Scientist: What surface does this nanobody cover on its target, a TIGR04540 family protein from Clostridium?

The target sequence: MISNIRTFYKSQADLGYALRKYIDDYFDNKIPDVELRENISKIVEENKDKVFKEGDITKKLQQILGKNRLKILISIVKDI

The starting nanobody: EVKLVESGGGLVQPGGSLRLSCAASGSISSMFFMGWYRQTPGKQRDLVADILSSGSASYGDSVKGRFTISRDNTKNTVYLQMNSLKPEDTAVYYCYGKDSSLKKYWGQGTQVTVSS

Predicted structure:
């Protein structure tokens, strides 16, 4: 009934494409805003070492996500 | 760990300027963002400005064009330059930050009063 999402990722690339998919599903109206924010918050909390380098979001994640998806990620991280 | 201490508040006439400083007890290079909130009695804290580790800044609508946030990692300090101050800017200003471990930090607050 309650689905478990995958929250741990081995690489920045795998993490980046997973976040990209979630945000694209949101853009396509496949998931509501609350679900998006909860899922991404859990993923960020479990993969902080792949999300951040020296306090900044890694360049790899920025490249995979692009400008518009990155704005959403930043907004969610500010609210955690 | 990191402790945030504000300074630079005070009494100023309308149209005046103040510069707030927020000194950190440790390196701010691990901070994802730092910024300023303000609070008047009986109200929730409102975002004034924040600045990401990248240097990208965001501002609340009521302060855009009048306030400028900056950070100096060598001094472990974040600044808020407040120009063209109005009576409605009167509040307690709090320094705030979140590090890359998602830990939150709040300063003690500094009073800014804009009055003739």

Colleague: It covers parts of two helices and a loop, where the target's Phe52, Ile57, Ile74, Val77 and Ile80 offer hydrophobic surface beside charged residues such as Asp56 and Lys78. Numbering is sequential along each chain, with no antibody scheme. Every structure and binding outcome here is computed rather than measured.

Scientist: Take that nanobody as the baseline. With S29T and F33K, would you call the mutant a stronger or weaker binder?

Colleague: Much weaker, by prediction. In CDR1, Phe33 rests against the target's Lys78, while the binder's Ser29 only grazes the target loop. The mutant cannot be placed reliably. Repulsion between lysines is plausible, but neither substitution is isolated.

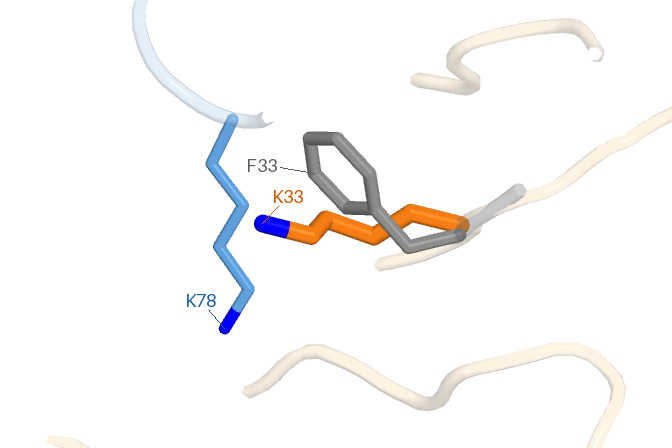
F33K overlaid on the earlier pose near target Lys78, with the old side chain gray, the new one orange and the target's residues blue. Throughout, dashed lines are the polar contacts of just the one model drawn; the description keeps to bonds found in a majority of the models.

Scientist: S53V with S100T: keep or toss?

Colleague: Keep; predicted binding improves, and both enter the baseline. In CDR2, Val53 trades serine's hydrogen bond to the target's Gly55 backbone for packing against Gly55 and Asp56. In CDR3, Thr100 retains contact with target Phe52 and adds Gly55. The extra methyl groups may fit this loop more snugly.

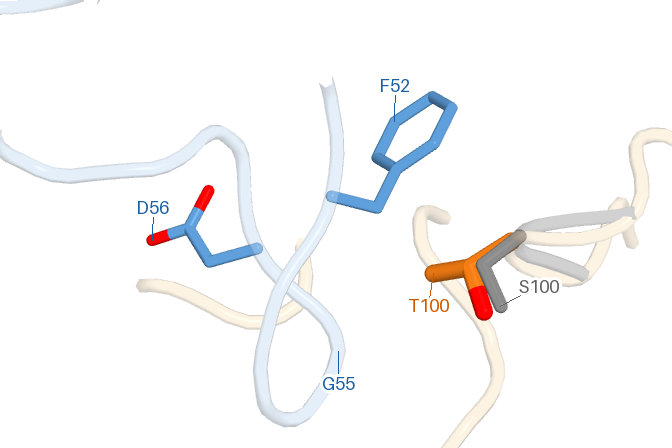
S100T beside target Phe52, Gly55 and Asp56.

Scientist: Would the nanobody bind better or worse after D50R?

Colleague: Far worse, the prediction says. Asp50 in CDR2 forms a salt bridge with target Lys78, and with arginine no dependable pose emerges. The likely cause is a longer, positive side chain facing a positive partner.

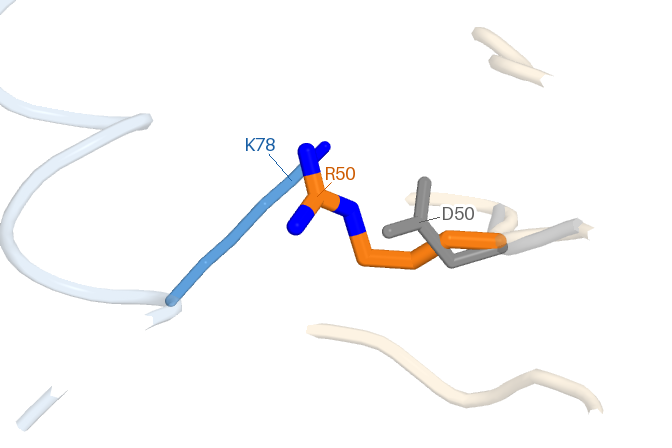
D50R overlaid on the earlier pose, with target Lys78.

Scientist: Say whether F32W raises binding.

Colleague: It does in the model, so it joins the baseline. Phe32 in CDR1 lies against the target's Phe52, Ile57, Ile74 and Val77. Tryptophan keeps those contacts, reaches target Lys78 and hydrogen-bonds to Asp56. Its larger ring system carries an NH donor, which seems to suit a hydrophobic patch with an acidic edge.

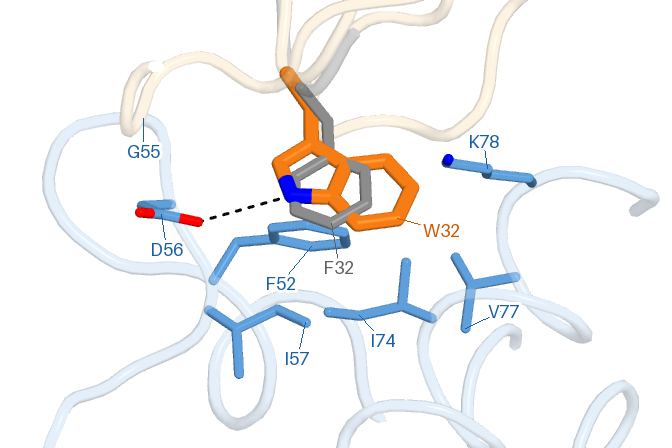
F32W among target Phe52, Asp56, Ile57, Ile74, Val77 and Lys78.

Scientist: Is K98R harmful or helpful?

Colleague: Very harmful to predicted binding. Lys98 in CDR3 hydrogen-bonds to the backbone of target Val77, Lys78 and Ile80, where a helix ends. Arginine misses Val77, and the binder's Leu102 loses contact with target Glu45. The charge is unchanged, so lysine's compact tip probably fits these carbonyls better than arginine's broad, flat one.

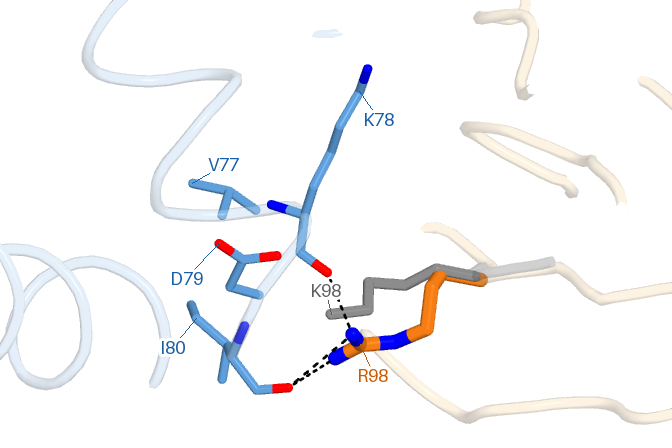
K98R beside target Val77, Lys78 and Ile80.

Scientist: Would L52D together with Y96F make a stronger or weaker binder?

Colleague: A much weaker one is expected. Leu52 in CDR2 leans on target Ile74, and Tyr96 in CDR3 brushes target Lys78. Neither replacement holds a lasting contact, and the binder's Lys98 loses its bonds to target Val77 and Lys78. Aspartate is a poor partner for isoleucine, though either substitution could contribute.

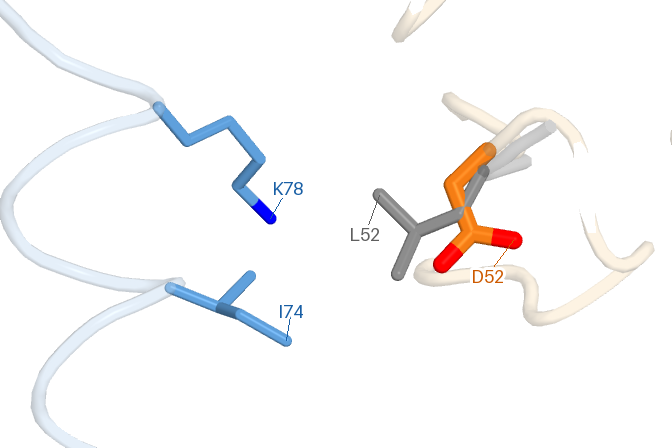
L52D near target Ile74 and Lys78.

Scientist: L52T alone: keep or toss, binding-wise?

Colleague: Toss; computed binding worsens. The contact with target Ile74 disappears, and threonine finds no stable substitute. It is shorter and more polar, suggesting that leucine's hydrophobic reach matters here.

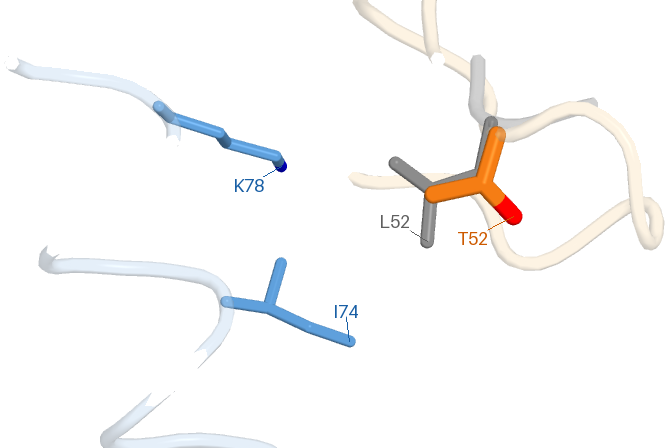
L52T near target Ile74 and Lys78.

Scientist: Would binding be better or worse after Y96G?

Colleague: Neither; it is predicted to be similar, and the baseline keeps tyrosine. That ring only skims target Lys78, and glycine only skims Ile80. Nearby contacts shift: the binder's Tyr37 takes over from Leu102 against target Ile80, and binder Lys98 bonds to the backbone of target Asp79 instead of Lys78 and Ile80. Gains and losses may cancel.

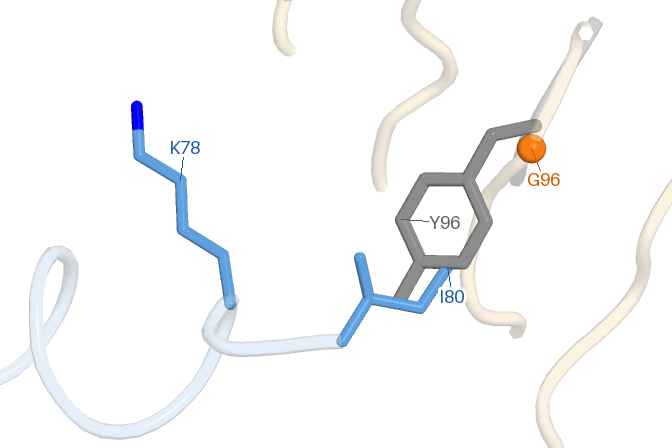
Y96G with target Lys78 and Ile80.

Scientist: Does S101D raise binding?

Colleague: It doesn't; modelled binding is flat, so serine stays. Ser101 in CDR3 hardly meets target Lys48, while aspartate at that position hydrogen-bonds to it through its own backbone. That bond needs no acidic side chain and brings no evident benefit.

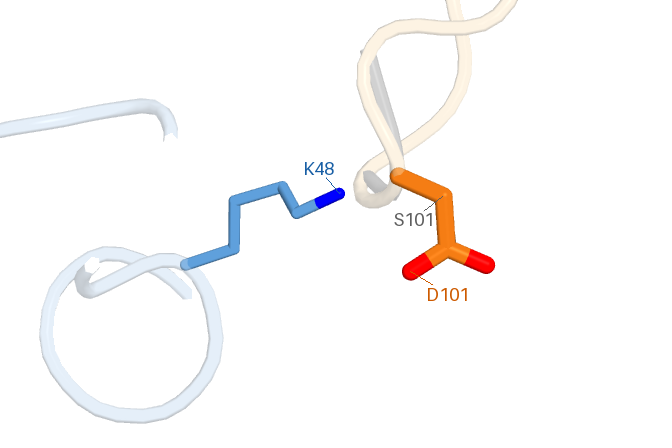
S101D beside target Lys48.

Scientist: Is W32T harmful or helpful?

Colleague: Severely harmful, according to the prediction. Threonine still touches target Phe52 and bonds to the Gly55 backbone, but gives up Ile57, Ile74, Val77, Lys78 and the Asp56 hydrogen bond. The binder's Phe33 picks up target Ile74 and Val77, apparently without making up for the missing ring.

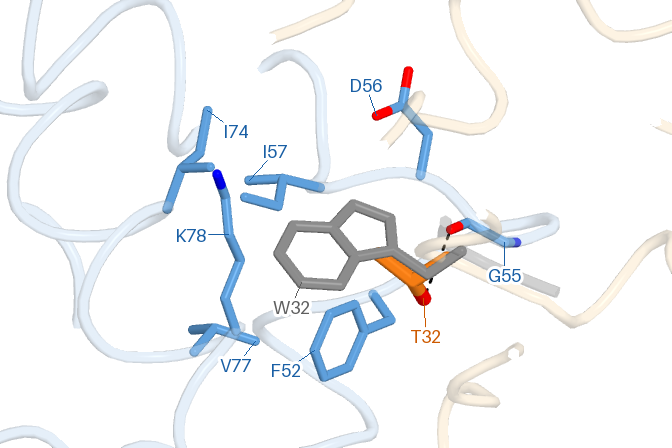
W32T among target Phe52, Gly55, Asp56, Ile57, Ile74 and Val77.

Scientist: If L102I and K104L are made together, is the result stronger or weaker?

Colleague: Far weaker, as modelled. Both sit in CDR3. Leu102 nestles among the target's Glu45, Lys48, Phe52 and Ile80, whereas isoleucine, branching closer to the backbone, keeps only Lys48 and Ile80. Replacing the binder's Lys104 also removes a hydrogen bond to the target's Ile80 backbone. Both losses may count.

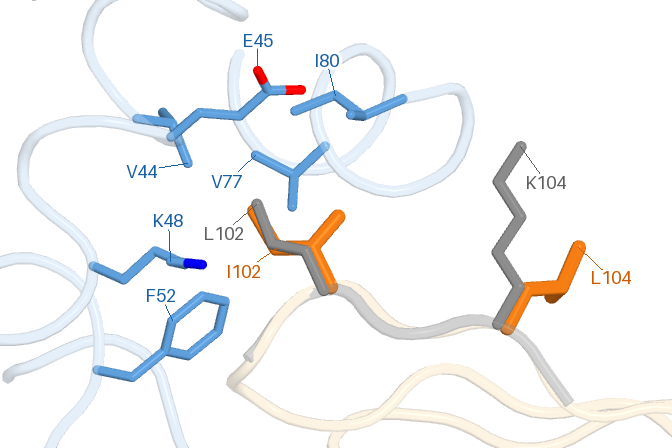
L102I and K104L with target Glu45, Lys48, Phe52 and Ile80.

Scientist: And L102Y: keep or toss?

Colleague: Toss; predicted binding falls sharply. Tyrosine retains leucine's partners, adds target Val44 and Val77, and hydrogen-bonds to the Val44 backbone, so its own contacts don't explain the drop. The binder's Lys98 does lose its bond to target Val77, hinting that the ring crowds it.

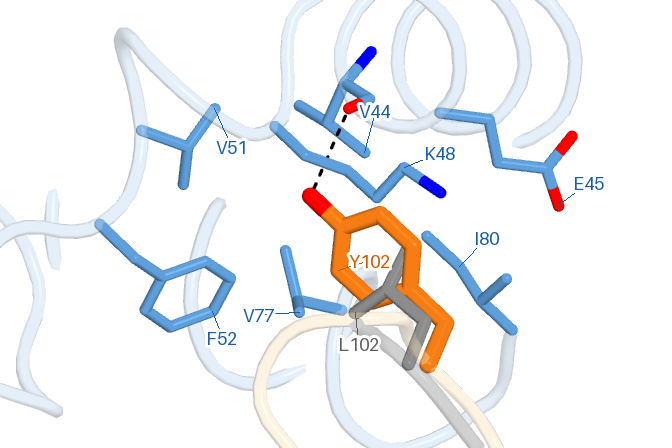
L102Y among target Val44, Glu45, Lys48, Phe52, Val77 and Ile80.

Scientist: Would it bind better or worse with S30T and W32I?

Colleague: Much worse, in the computation. At CDR1 position 30, serine and threonine alike just graze target Gly55. Isoleucine at 32 keeps only target Phe52 of tryptophan's partners. Given W32T, that lost coverage is the likelier cause, though this mutant doesn't separate the substitutions.

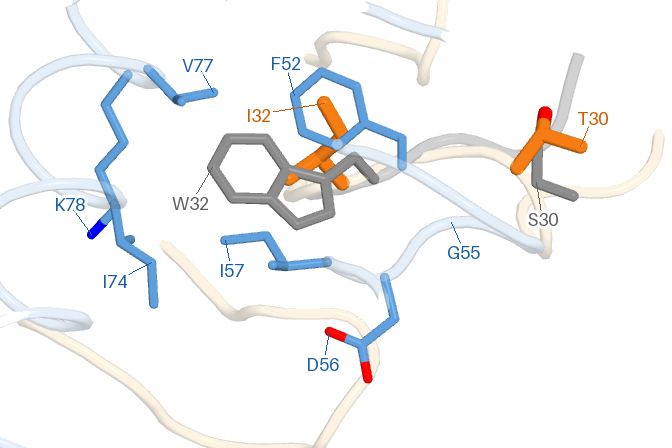
W32I and S30T with target Phe52, Gly55, Asp56, Ile57, Ile74 and Val77.

Scientist: Say whether K104P raises binding.

Colleague: It doesn't; it lowers predicted binding. Proline cannot donate lysine's hydrogen bond to the target's Ile80 backbone. The binder's Lys98 and Leu102 also lose their links to target Val77 and Glu45, respectively, perhaps because proline reshapes CDR3. A new backbone bond from binder Ser101 to target Lys48 apparently doesn't compensate.

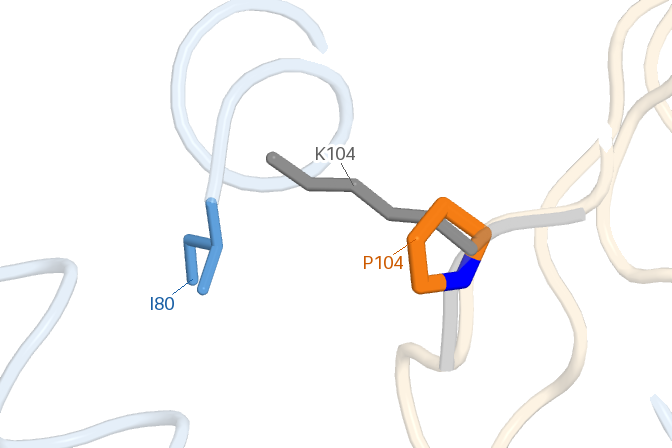
K104P beside target Ile80.

Scientist: Does S54I harm or help?

Colleague: It harms computed binding. At this CDR2 position, both serine and isoleucine make only glancing contact with target Asp56, so the contacts leave the decline unexplained.

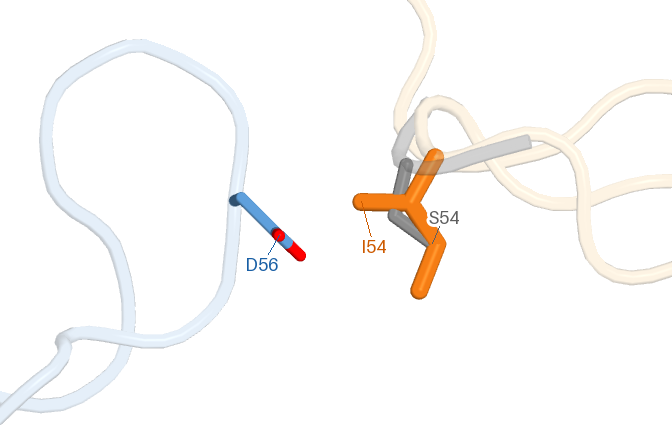
S54I near target Asp56.

Scientist: Would you call the T100S mutant stronger or weaker?

Colleague: Weaker, by prediction. Serine still meets target Phe52 and Gly55, but the binder's Trp32 loses its hydrogen bond to target Asp56. Threonine's methyl group may steady the fit against that loop. This reversal shows that Thr100 contributes in the baseline, while the value of its companion substitution, S53V, remains unresolved.

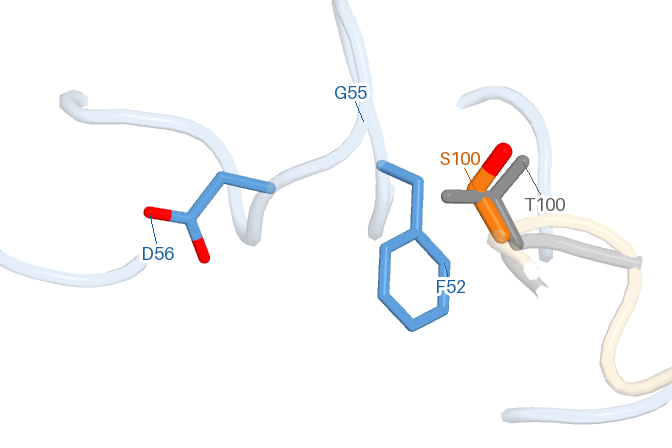
T100S beside target Phe52, Gly55 and Asp56.

Scientist: Keep or toss L102T?

Colleague: Toss; expected binding is far worse. Threonine holds on to target Ile80 but loses Glu45, Lys48 and Phe52, and the binder's Lys98 loses its bonds to target Val77 and Lys78. Threonine seems too short and polar to fill leucine's place.

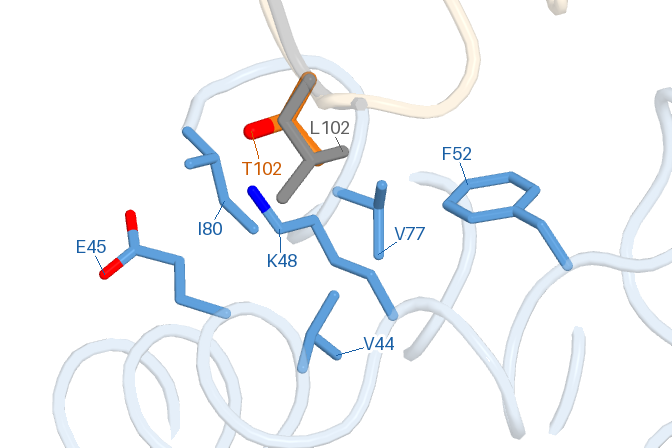
L102T with target Glu45, Lys48, Phe52 and Ile80.

Scientist: Better or worse after K98Y and S101G?

Colleague: Far worse in the prediction, with no trustworthy pose. Tyrosine removes the charged tip that bonds to the backbone of target Val77, Lys78 and Ile80. Glycine replaces a serine that scarcely reaches target Lys48, but might loosen CDR3. K98R makes the lost lysine the main suspect, without settling it.

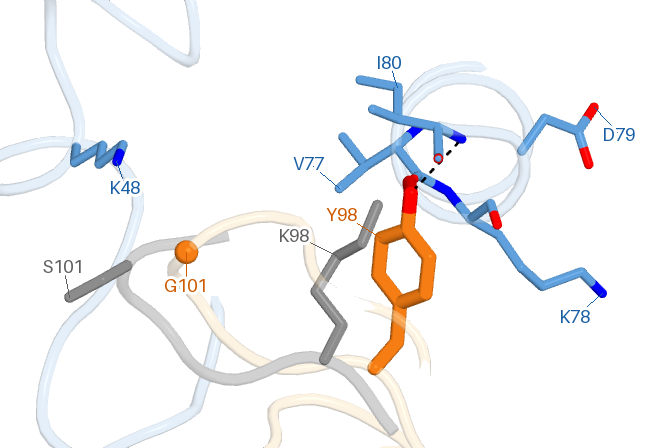
K98Y and S101G overlaid on the earlier pose, with target Lys48, Val77, Lys78 and Ile80.

Scientist: Does F33L raise binding?

Colleague: It does, as predicted, and it enters the baseline. Leucine rests against target Lys78 just as phenylalanine does. The gains lie nearby: binder Trp32 now presses against target Asp56, and binder Leu52 against target Lys78. The smaller side chain may let its neighbours settle closer.

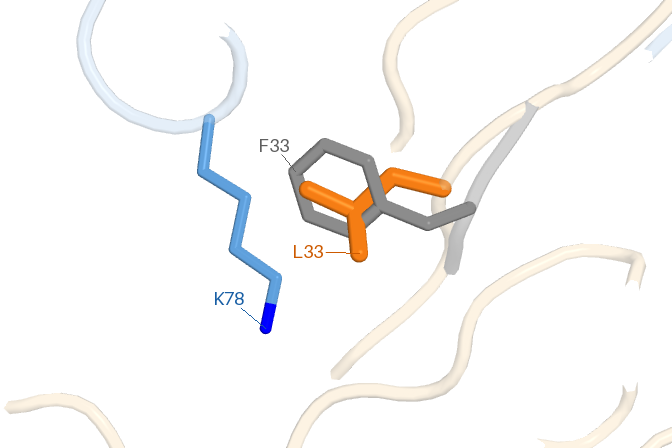
F33L beside target Lys78.

Scientist: Which design comes out best overall?

Colleague: The one carrying F32W, F33L, S53V and S100T. Its predicted binding is far better than the starting nanobody's, and its interface is modelled with confidence.

Its sequence: EVKLVESGGGLVQPGGSLRLSCAASGSISSMWLMGWYRQTPGKQRDLVADILVSGSASYGDSVKGRFTISRDNTKNTVYLQMNSLKPEDTAVYYCYGKDTSLKKYWGQGTQVTVSS

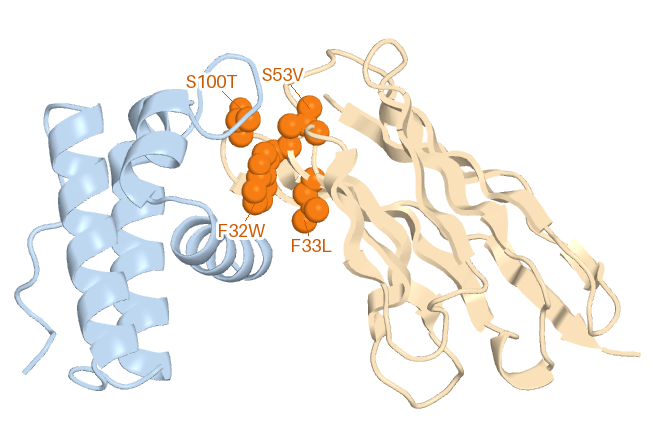
The final complex, with the target pale blue, the binder pale orange and the side chains from F32W, F33L, S53V and S100T as orange spheres.

Scientist: So what does this target want from a binder?

Colleague: The predictions favor tryptophan at binder position 32, spanning the hydrophobic patch and bonding to target Asp56. Around target Lys78, they favor the binder's acidic Asp50, with Leu33 and Leu52 alongside and a hydrogen bond from Ser58. That Leu52 also covers target Ile74. In CDR3, they favor lysines at 98 and 104 for the backbone at the target's C-terminal end, threonine at 100 against the loop, and leucine at 102 between target Phe52 and Ile80.

On the binder, they argue against smaller side chains at 32, positive charge facing target Lys78, short polar residues at 52, isoleucine at 54, and tyrosine or threonine at 102. Fit appears to matter as much as chemical class: even arginine, with the same charge, is predicted to be a poor stand-in for Lys98.